Q: The target is a carrier domain-containing protein from Teredinibacter turnerae.

Target sequence: MDRQLVLNALVKAIKDVSPYAREEMEGWDEHRLENAYLVDLGVSSIDYCQIANIVMEQLDVHCSIDVFVQANNIRDIVTLFCSLNFPHSHKMSETKSQINF

Starting binder: MDIVERVAIRVRKELGDELNESQMRVFVKFLYELYDNAVAEGKPKTEEALYEELLEEGKILYELLVKMKRRVERAQ

Co-folded model of the target and the binder:
Amino acid sequence: MDRQLVLNALVKAIKDVSPYAREEMEGWDEHRLENAYLVDLGVSSIDYCQIANIVMEQLDVHCSIDVFVQANNIRDIVTLFCSLNFPHSHKMSETKSQINF
Amino acid sequence: MDIVERVAIRVRKELGDELNESQMRVFVKFLYELYDNAVAEGKPKTEEALYEELLEEGKILYELLVKMKRRVERAQ
């Protein structure tokens, strides 16, 4: 999955769900965006789950609750969604955790 | 039992036993974050008001987590 596509979808979803975060992120460059923690943008647990559902639906990707809870800043969330991108790819094809077990 | 645990039990009872033990721990973790925010804002003035707010928000949160779980199940 294109990293910029995921970042754009995530940032848009954050701004759509949280007016406070939208105001805070005004004028931020990409470096500041990627290092931002959602909690510091006033994004609640409900907002975060809403954002995640929006992005997953838009990009047609799927993330387990256990994995989703581990990502905390925008860069890590983007990386997570990029790694999930295709259930039709042979994830876990080999040895459990072929990725990194 | 603290207020967050009471809310979590009530939410599961009202909306159904949809999340496994590991997923319920995530739900409770996020619910504690909602509790911390509510206390920091000072909005609810009584324990009863805080409980009712957390219960309302907890139901929303629970449904969002169940939606995520079901999306994963459909993909498998």

A: All structures and binding effects discussed here come from computation, and none has been measured.

Q: The first step is L61K, replacing a binder leucine that rests against the target's S45. What happens?

A: Predicted affinity is far lower, and no reliable bound arrangement emerges. A charged side chain probably cannot fill the leucine's nonpolar role. The starting design remains the parent, on which further changes are made.

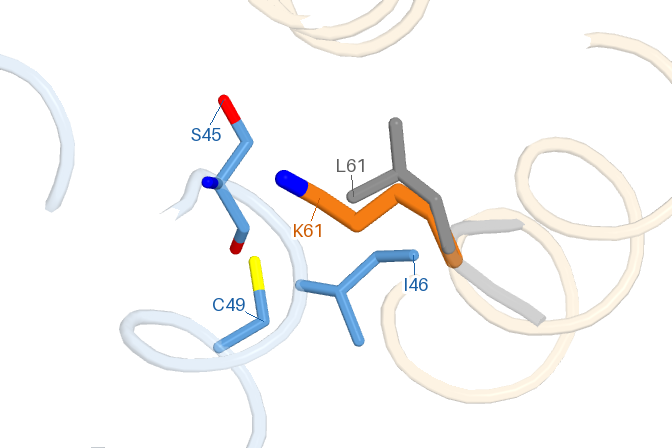
L61K overlaid on the parent's pose near target S45, I46 and C49, with the old side chain gray, the new one orange and target residues blue. These views use one predicted model apiece and draw its polar contacts as dashes; the text follows the consensus of the predictions, so the two can differ.

Q: Next come E33G and R71L. Binder E33 hydrogen-bonds to target S45, while R71 lies against target M56, E57 and H62.

A: The pair is a predicted loss. G33 hardly reaches S45. L71 meets target N53, M56 and E57 and hydrogen-bonds through backbone to H62, while binder V72 loses its contacts. Glycine may cost both a hydrogen bond and helix stability, but this step cannot separate the changes.

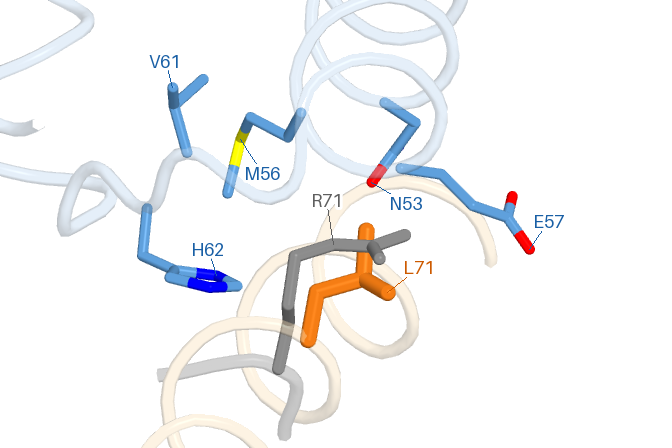
R71L with target N53, M56, E57, V61 and H62.

Q: What about L34V with A75G? Binder L34 touches target S45 and I46, and A75 touches target H62.

A: This is a poorer predicted binder. V34 keeps only I46, and G75 scarcely grazes H62. Both residues are smaller and less suited to a helix, so either could be responsible.

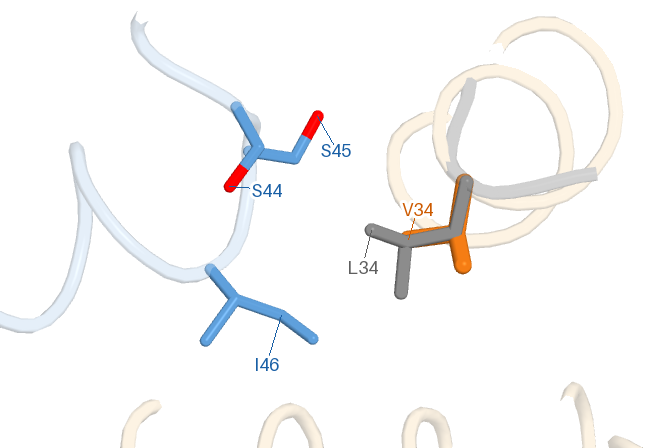
L34V with target S44, S45 and I46.

Q: And L61H, at the binder leucine beside target S45?

A: The calculation strongly disfavors it and gives no dependable pose. Histidine's polar, rigid ring may fit badly where leucine sits.

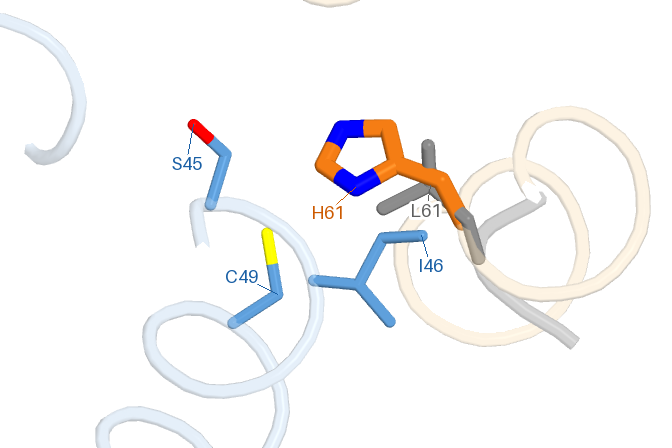
L61H with target S45, I46 and C49.

Q: Binder F30 lies against target S45, Y48, C49, F68 and V69, with a backbone hydrogen bond to S45. How does F30L fare?

A: Predicted affinity is about the same, and the parent stays. L30 keeps the hydrogen bond and packing with S45 but gives up the rest. The contacts do not explain why that costs so little.

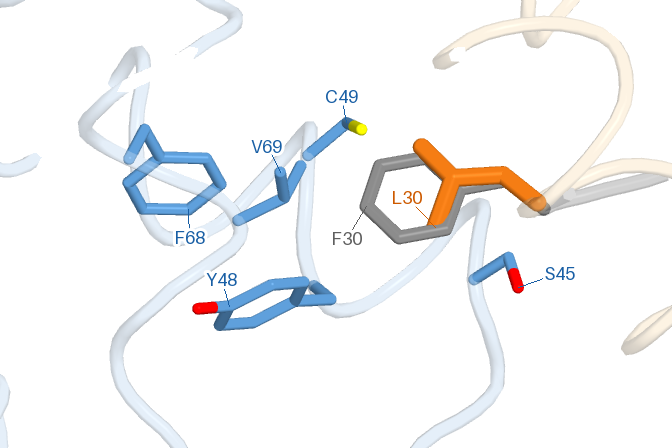
F30L with target S45, Y48, C49, F68 and V69.

Q: I60V shortens a binder side chain that touches target I46. Does it matter?

A: The calculation is essentially indifferent, so isoleucine stays. V60 still reaches I46, suggesting that either branched, nonpolar residue serves. Elsewhere, binder R71 gains a salt bridge to target E57.

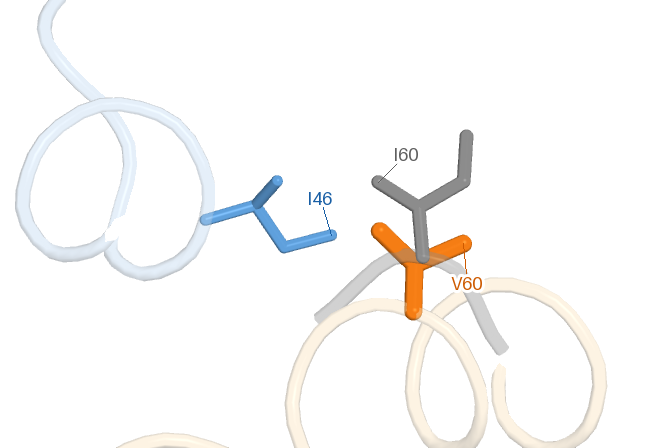
I60V with target I46.

Q: Now E33L and E57K. Binder E33 hydrogen-bonds to target S45, and the binder's E57 rests on target I46.

A: The variant is predicted to bind worse. K57 still touches I46, but L33 cannot make the side-chain hydrogen bond, and binder S22 loses its bond to target D66. Both losing variants at position 33 hint that glutamate matters, though each carries another change.

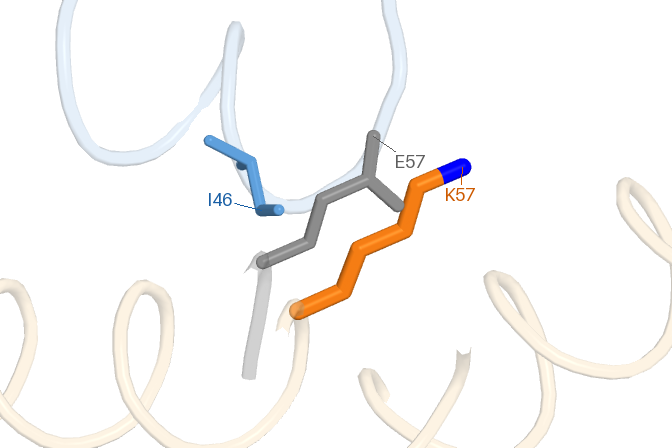
Binder E57K with target I46.

Q: What does L61F do to the binder position next to target S45?

A: It brings a large predicted loss, with no convincing placement of the binder. Phenylalanine is nonpolar, so that property alone is insufficient. With lysine and histidine also disfavored, the space seems to need leucine's size and shape.

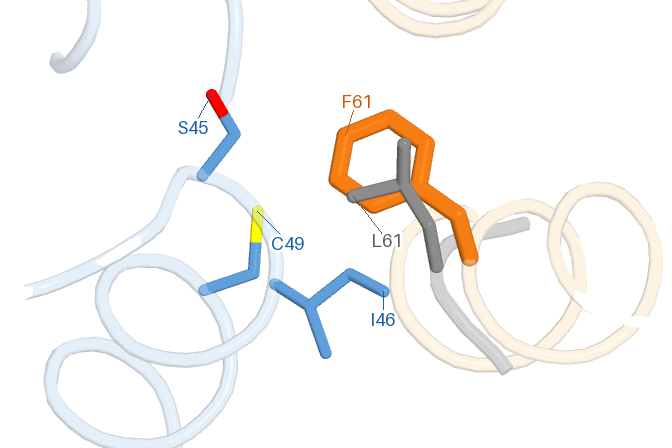
L61F with target S45, I46 and C49.

Q: Binder L65 nestles against target C49 and I65. What comes of L65Y?

A: It is a much poorer predicted binder, and its pose is uncertain. Tyrosine's ring and hydroxyl may be too much for this largely nonpolar spot.

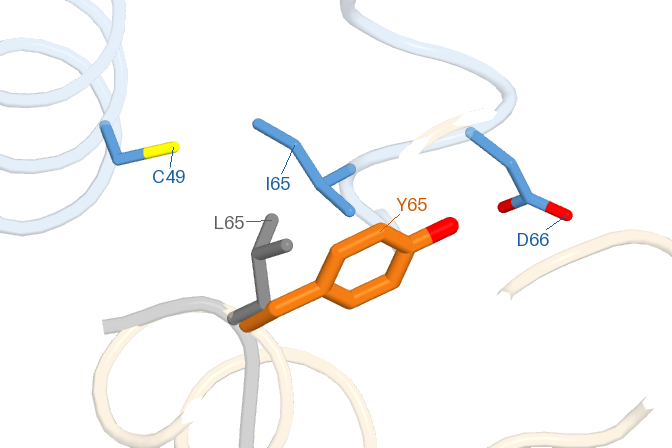
Binder L65Y with target C49, I65 and D66.

Q: What about R71L alone, replacing the binder arginine against target M56, E57 and H62?

A: Predicted affinity hardly moves, and arginine is retained. L71 keeps M56 and E57, and binder K67 forms a salt bridge to target E57, perhaps compensating. This points to E33G as the likelier cause of the earlier paired loss.

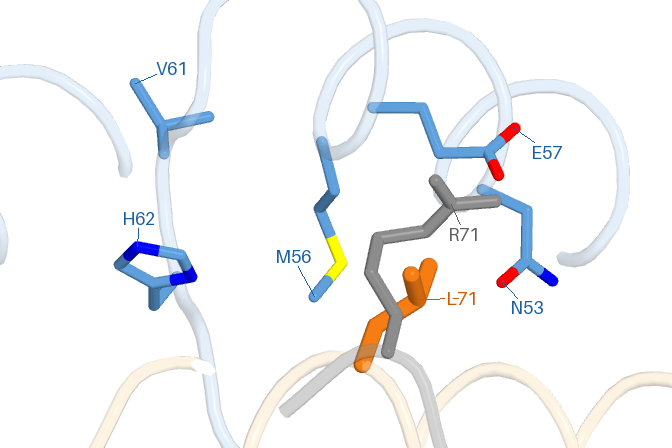
R71L with target N53, M56, E57, V61 and H62.

Q: Next is V72L, where the binder's valine touches target H62 and C63.

A: That is a predicted gain, and it becomes the parent. L72 lies against target H62 and S64. Leucine's longer reach may fit this loop better, and it also suits a helix better than valine does.

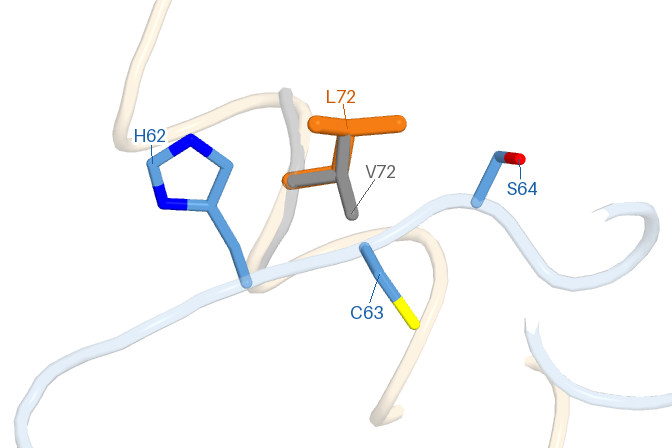
V72L with target H62, C63 and S64.

Q: How about R25H with L61K? Binder R25 has no consistent target contact, and L61 now touches target C49.

A: Predicted affinity is far lower, and the complex cannot be modelled reliably. L61K behaved this way alone in the starting design, making it the likely cause.

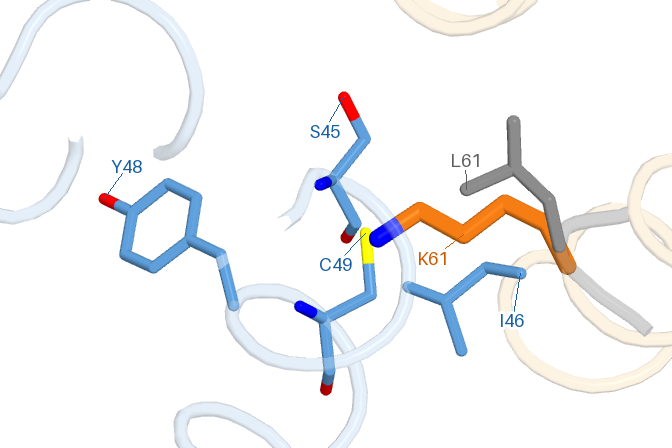
L61K overlaid on the parent's pose near target S45, I46, Y48 and C49.

Q: Then come F30I and L64Q. Binder F30 spans target S45, Y48, C49, F68 and V69. L64 covers target I46, C49 and Q50, with a backbone hydrogen bond to N53.

A: The calculation disfavors the pair. I30 only brushes S45, while Q64 adds a hydrogen bond to N53 but loses I46. Thinner nonpolar packing may outweigh the new bond, though neither change is isolated.

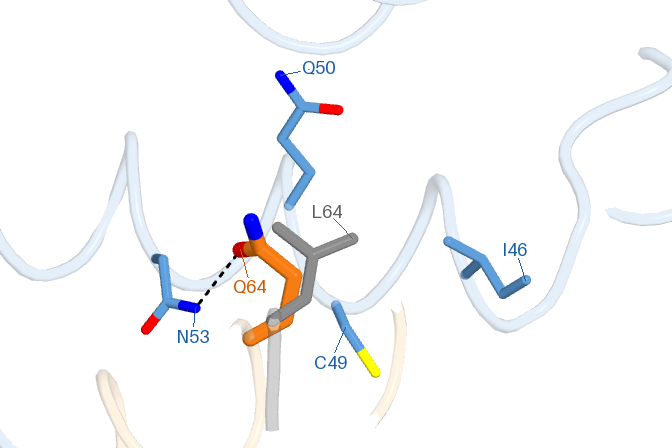
L64Q with target I46, C49, Q50 and N53.

Q: Consider M68W with R71L. Binder M68 touches target M56, I65 and F68. R71 now touches target M56, E57 and H62, forms a salt bridge with D60 and hydrogen-bonds to the V61 backbone.

A: Together they are predicted to bind much worse. W68 adds target C49 and A52 and a hydrogen bond to the C63 backbone, but L71 touches only N53 and E57. Binder Q23, F30 and L61 also lose contacts. Crowding by tryptophan and the loss of arginine's polar bonds could both contribute.

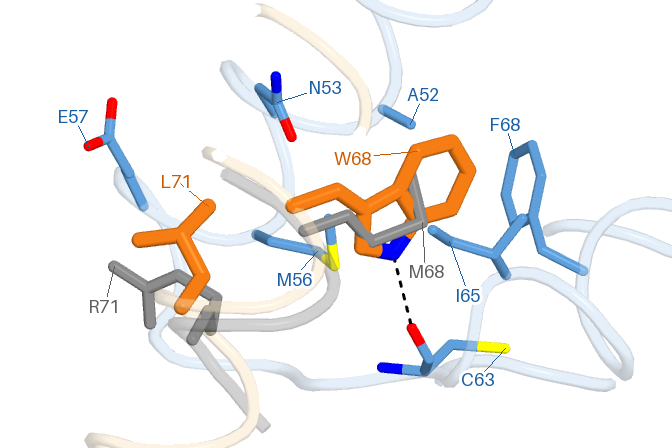
M68W and R71L with target A52, N53, M56, E57, C63, I65 and F68.

Q: And M68W by itself, replacing the binder methionine against target M56, I65 and F68?

A: Predicted affinity is lower, though by less. W68 keeps those partners, adds C49, A52 and S64, and bonds to the C63 backbone. Binder Q23, F30 and L61 again lose contacts, so the ring may displace its neighbors. The milder loss suggests that R71 helps when tryptophan is present.

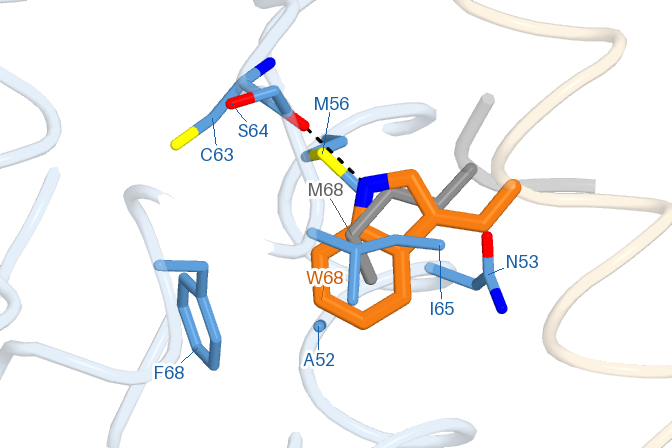
M68W with target A52, N53, M56, C63, S64, I65 and F68.

Q: Now V26Y accompanies M68W. Binder V26 touches target I65 and V69, and M68 touches target M56, I65 and F68.

A: This is a better predicted binder, and both changes enter the parent. Y26 keeps valine's partners and also packs against and hydrogen-bonds to target D66. W68 makes the same contacts as in the previous step, binder R71 forms a salt bridge with target E57, and L72 reaches target C63. V26Y makes the difference here, plausibly by anchoring the binder's second helix. Whether it needs W68 is unknown.

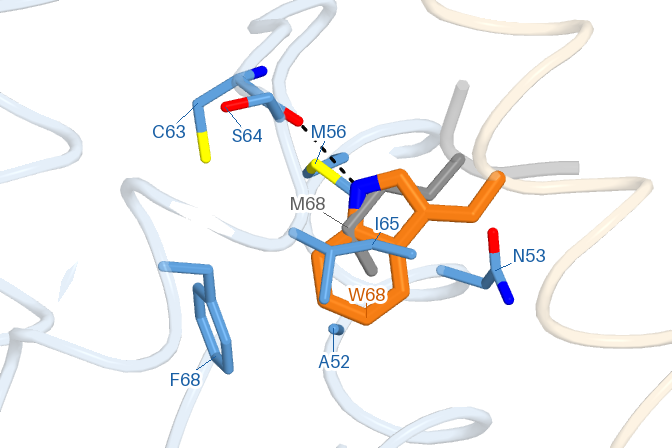
M68W with target A52, N53, M56, C63, S64, I65 and F68.

Q: What does L34F do, at the binder leucine against target S45 and I46?

A: The predicted loss is large. F34 keeps only I46, binder I60 loses that same partner, and R71 swaps its salt bridge from target E57 to D60. The ring may shift the helices. Valine also lost S45, so leucine's shape seems the best fit.

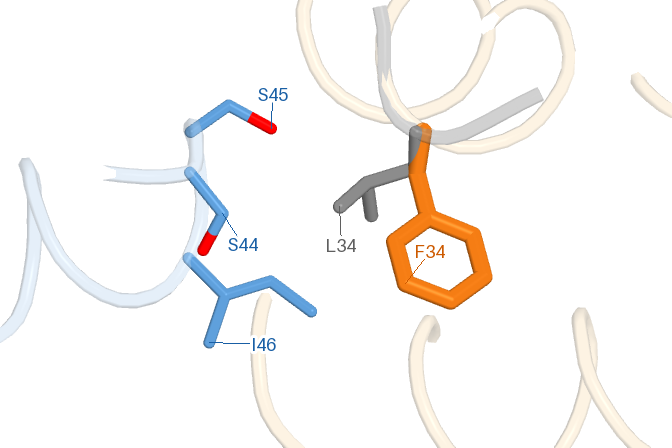
L34F with target S44, S45 and I46.

Q: Next are W68D and R71L. Binder W68 contacts target C49, A52, M56, C63, S64, I65 and F68, while R71 touches target H62 and forms a salt bridge with E57.

A: The calculation strongly disfavors them and finds no trustworthy pose. Aspartate would put a charge on a nonpolar patch, while leucine removes the salt bridge. Their separate shares are unknown.

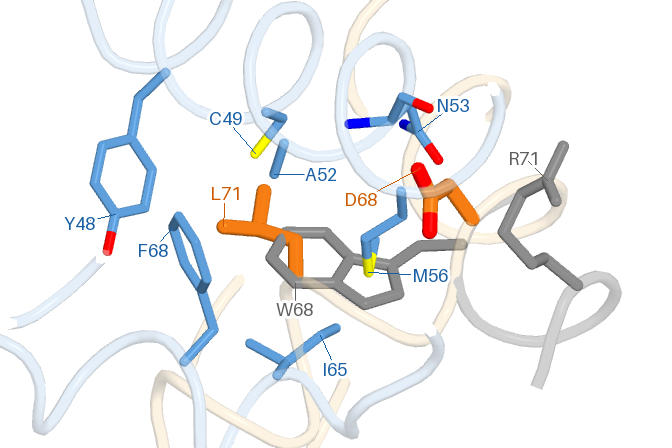
W68D and R71L overlaid on the parent's pose near target Y48, C49, A52, N53, M56, I65 and F68.

Q: Which design comes out best?

A: The one carrying V26Y, M68W and V72L, which has a confidently modelled interface and is predicted to bind far better than the start.

Final binder: MDIVERVAIRVRKELGDELNESQMRYFVKFLYELYDNAVAEGKPKTEEALYEELLEEGKILYELLVKWKRRLERAQ

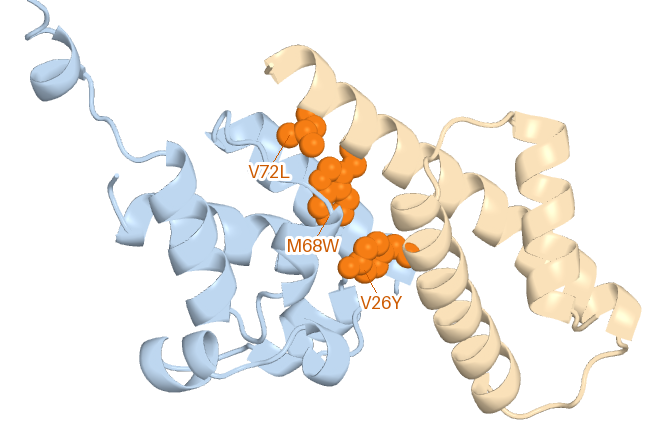
The final complex, with the target pale blue, the binder pale orange and side chains that differ from the start as orange spheres.

Q: What does this target want from a binder?

A: The predictions favor nonpolar packing from two helices, edged with polar bonds. Around target S45, I46, C49 and I65, they favor leucines at binder positions 34, 61 and 65, and probably 64. Tyrosine at 26 covers target I65 and V69 while bonding to D66, and leucine at 72 suits the target's H62 to S64 loop. Tryptophan at 68 fills the patch around target M56 and F68, but is favored only alongside Y26.

Binder E33, bonding to target S45, appears worth keeping, as does R71 near target E57 when W68 is present. In the starting design, position 30 tolerates leucine and position 60 tolerates valine. The calculation argues against the rings tried at 34, 61 and 65, against charge at 61 and probably 68, and possibly against glycine in the contacting helices.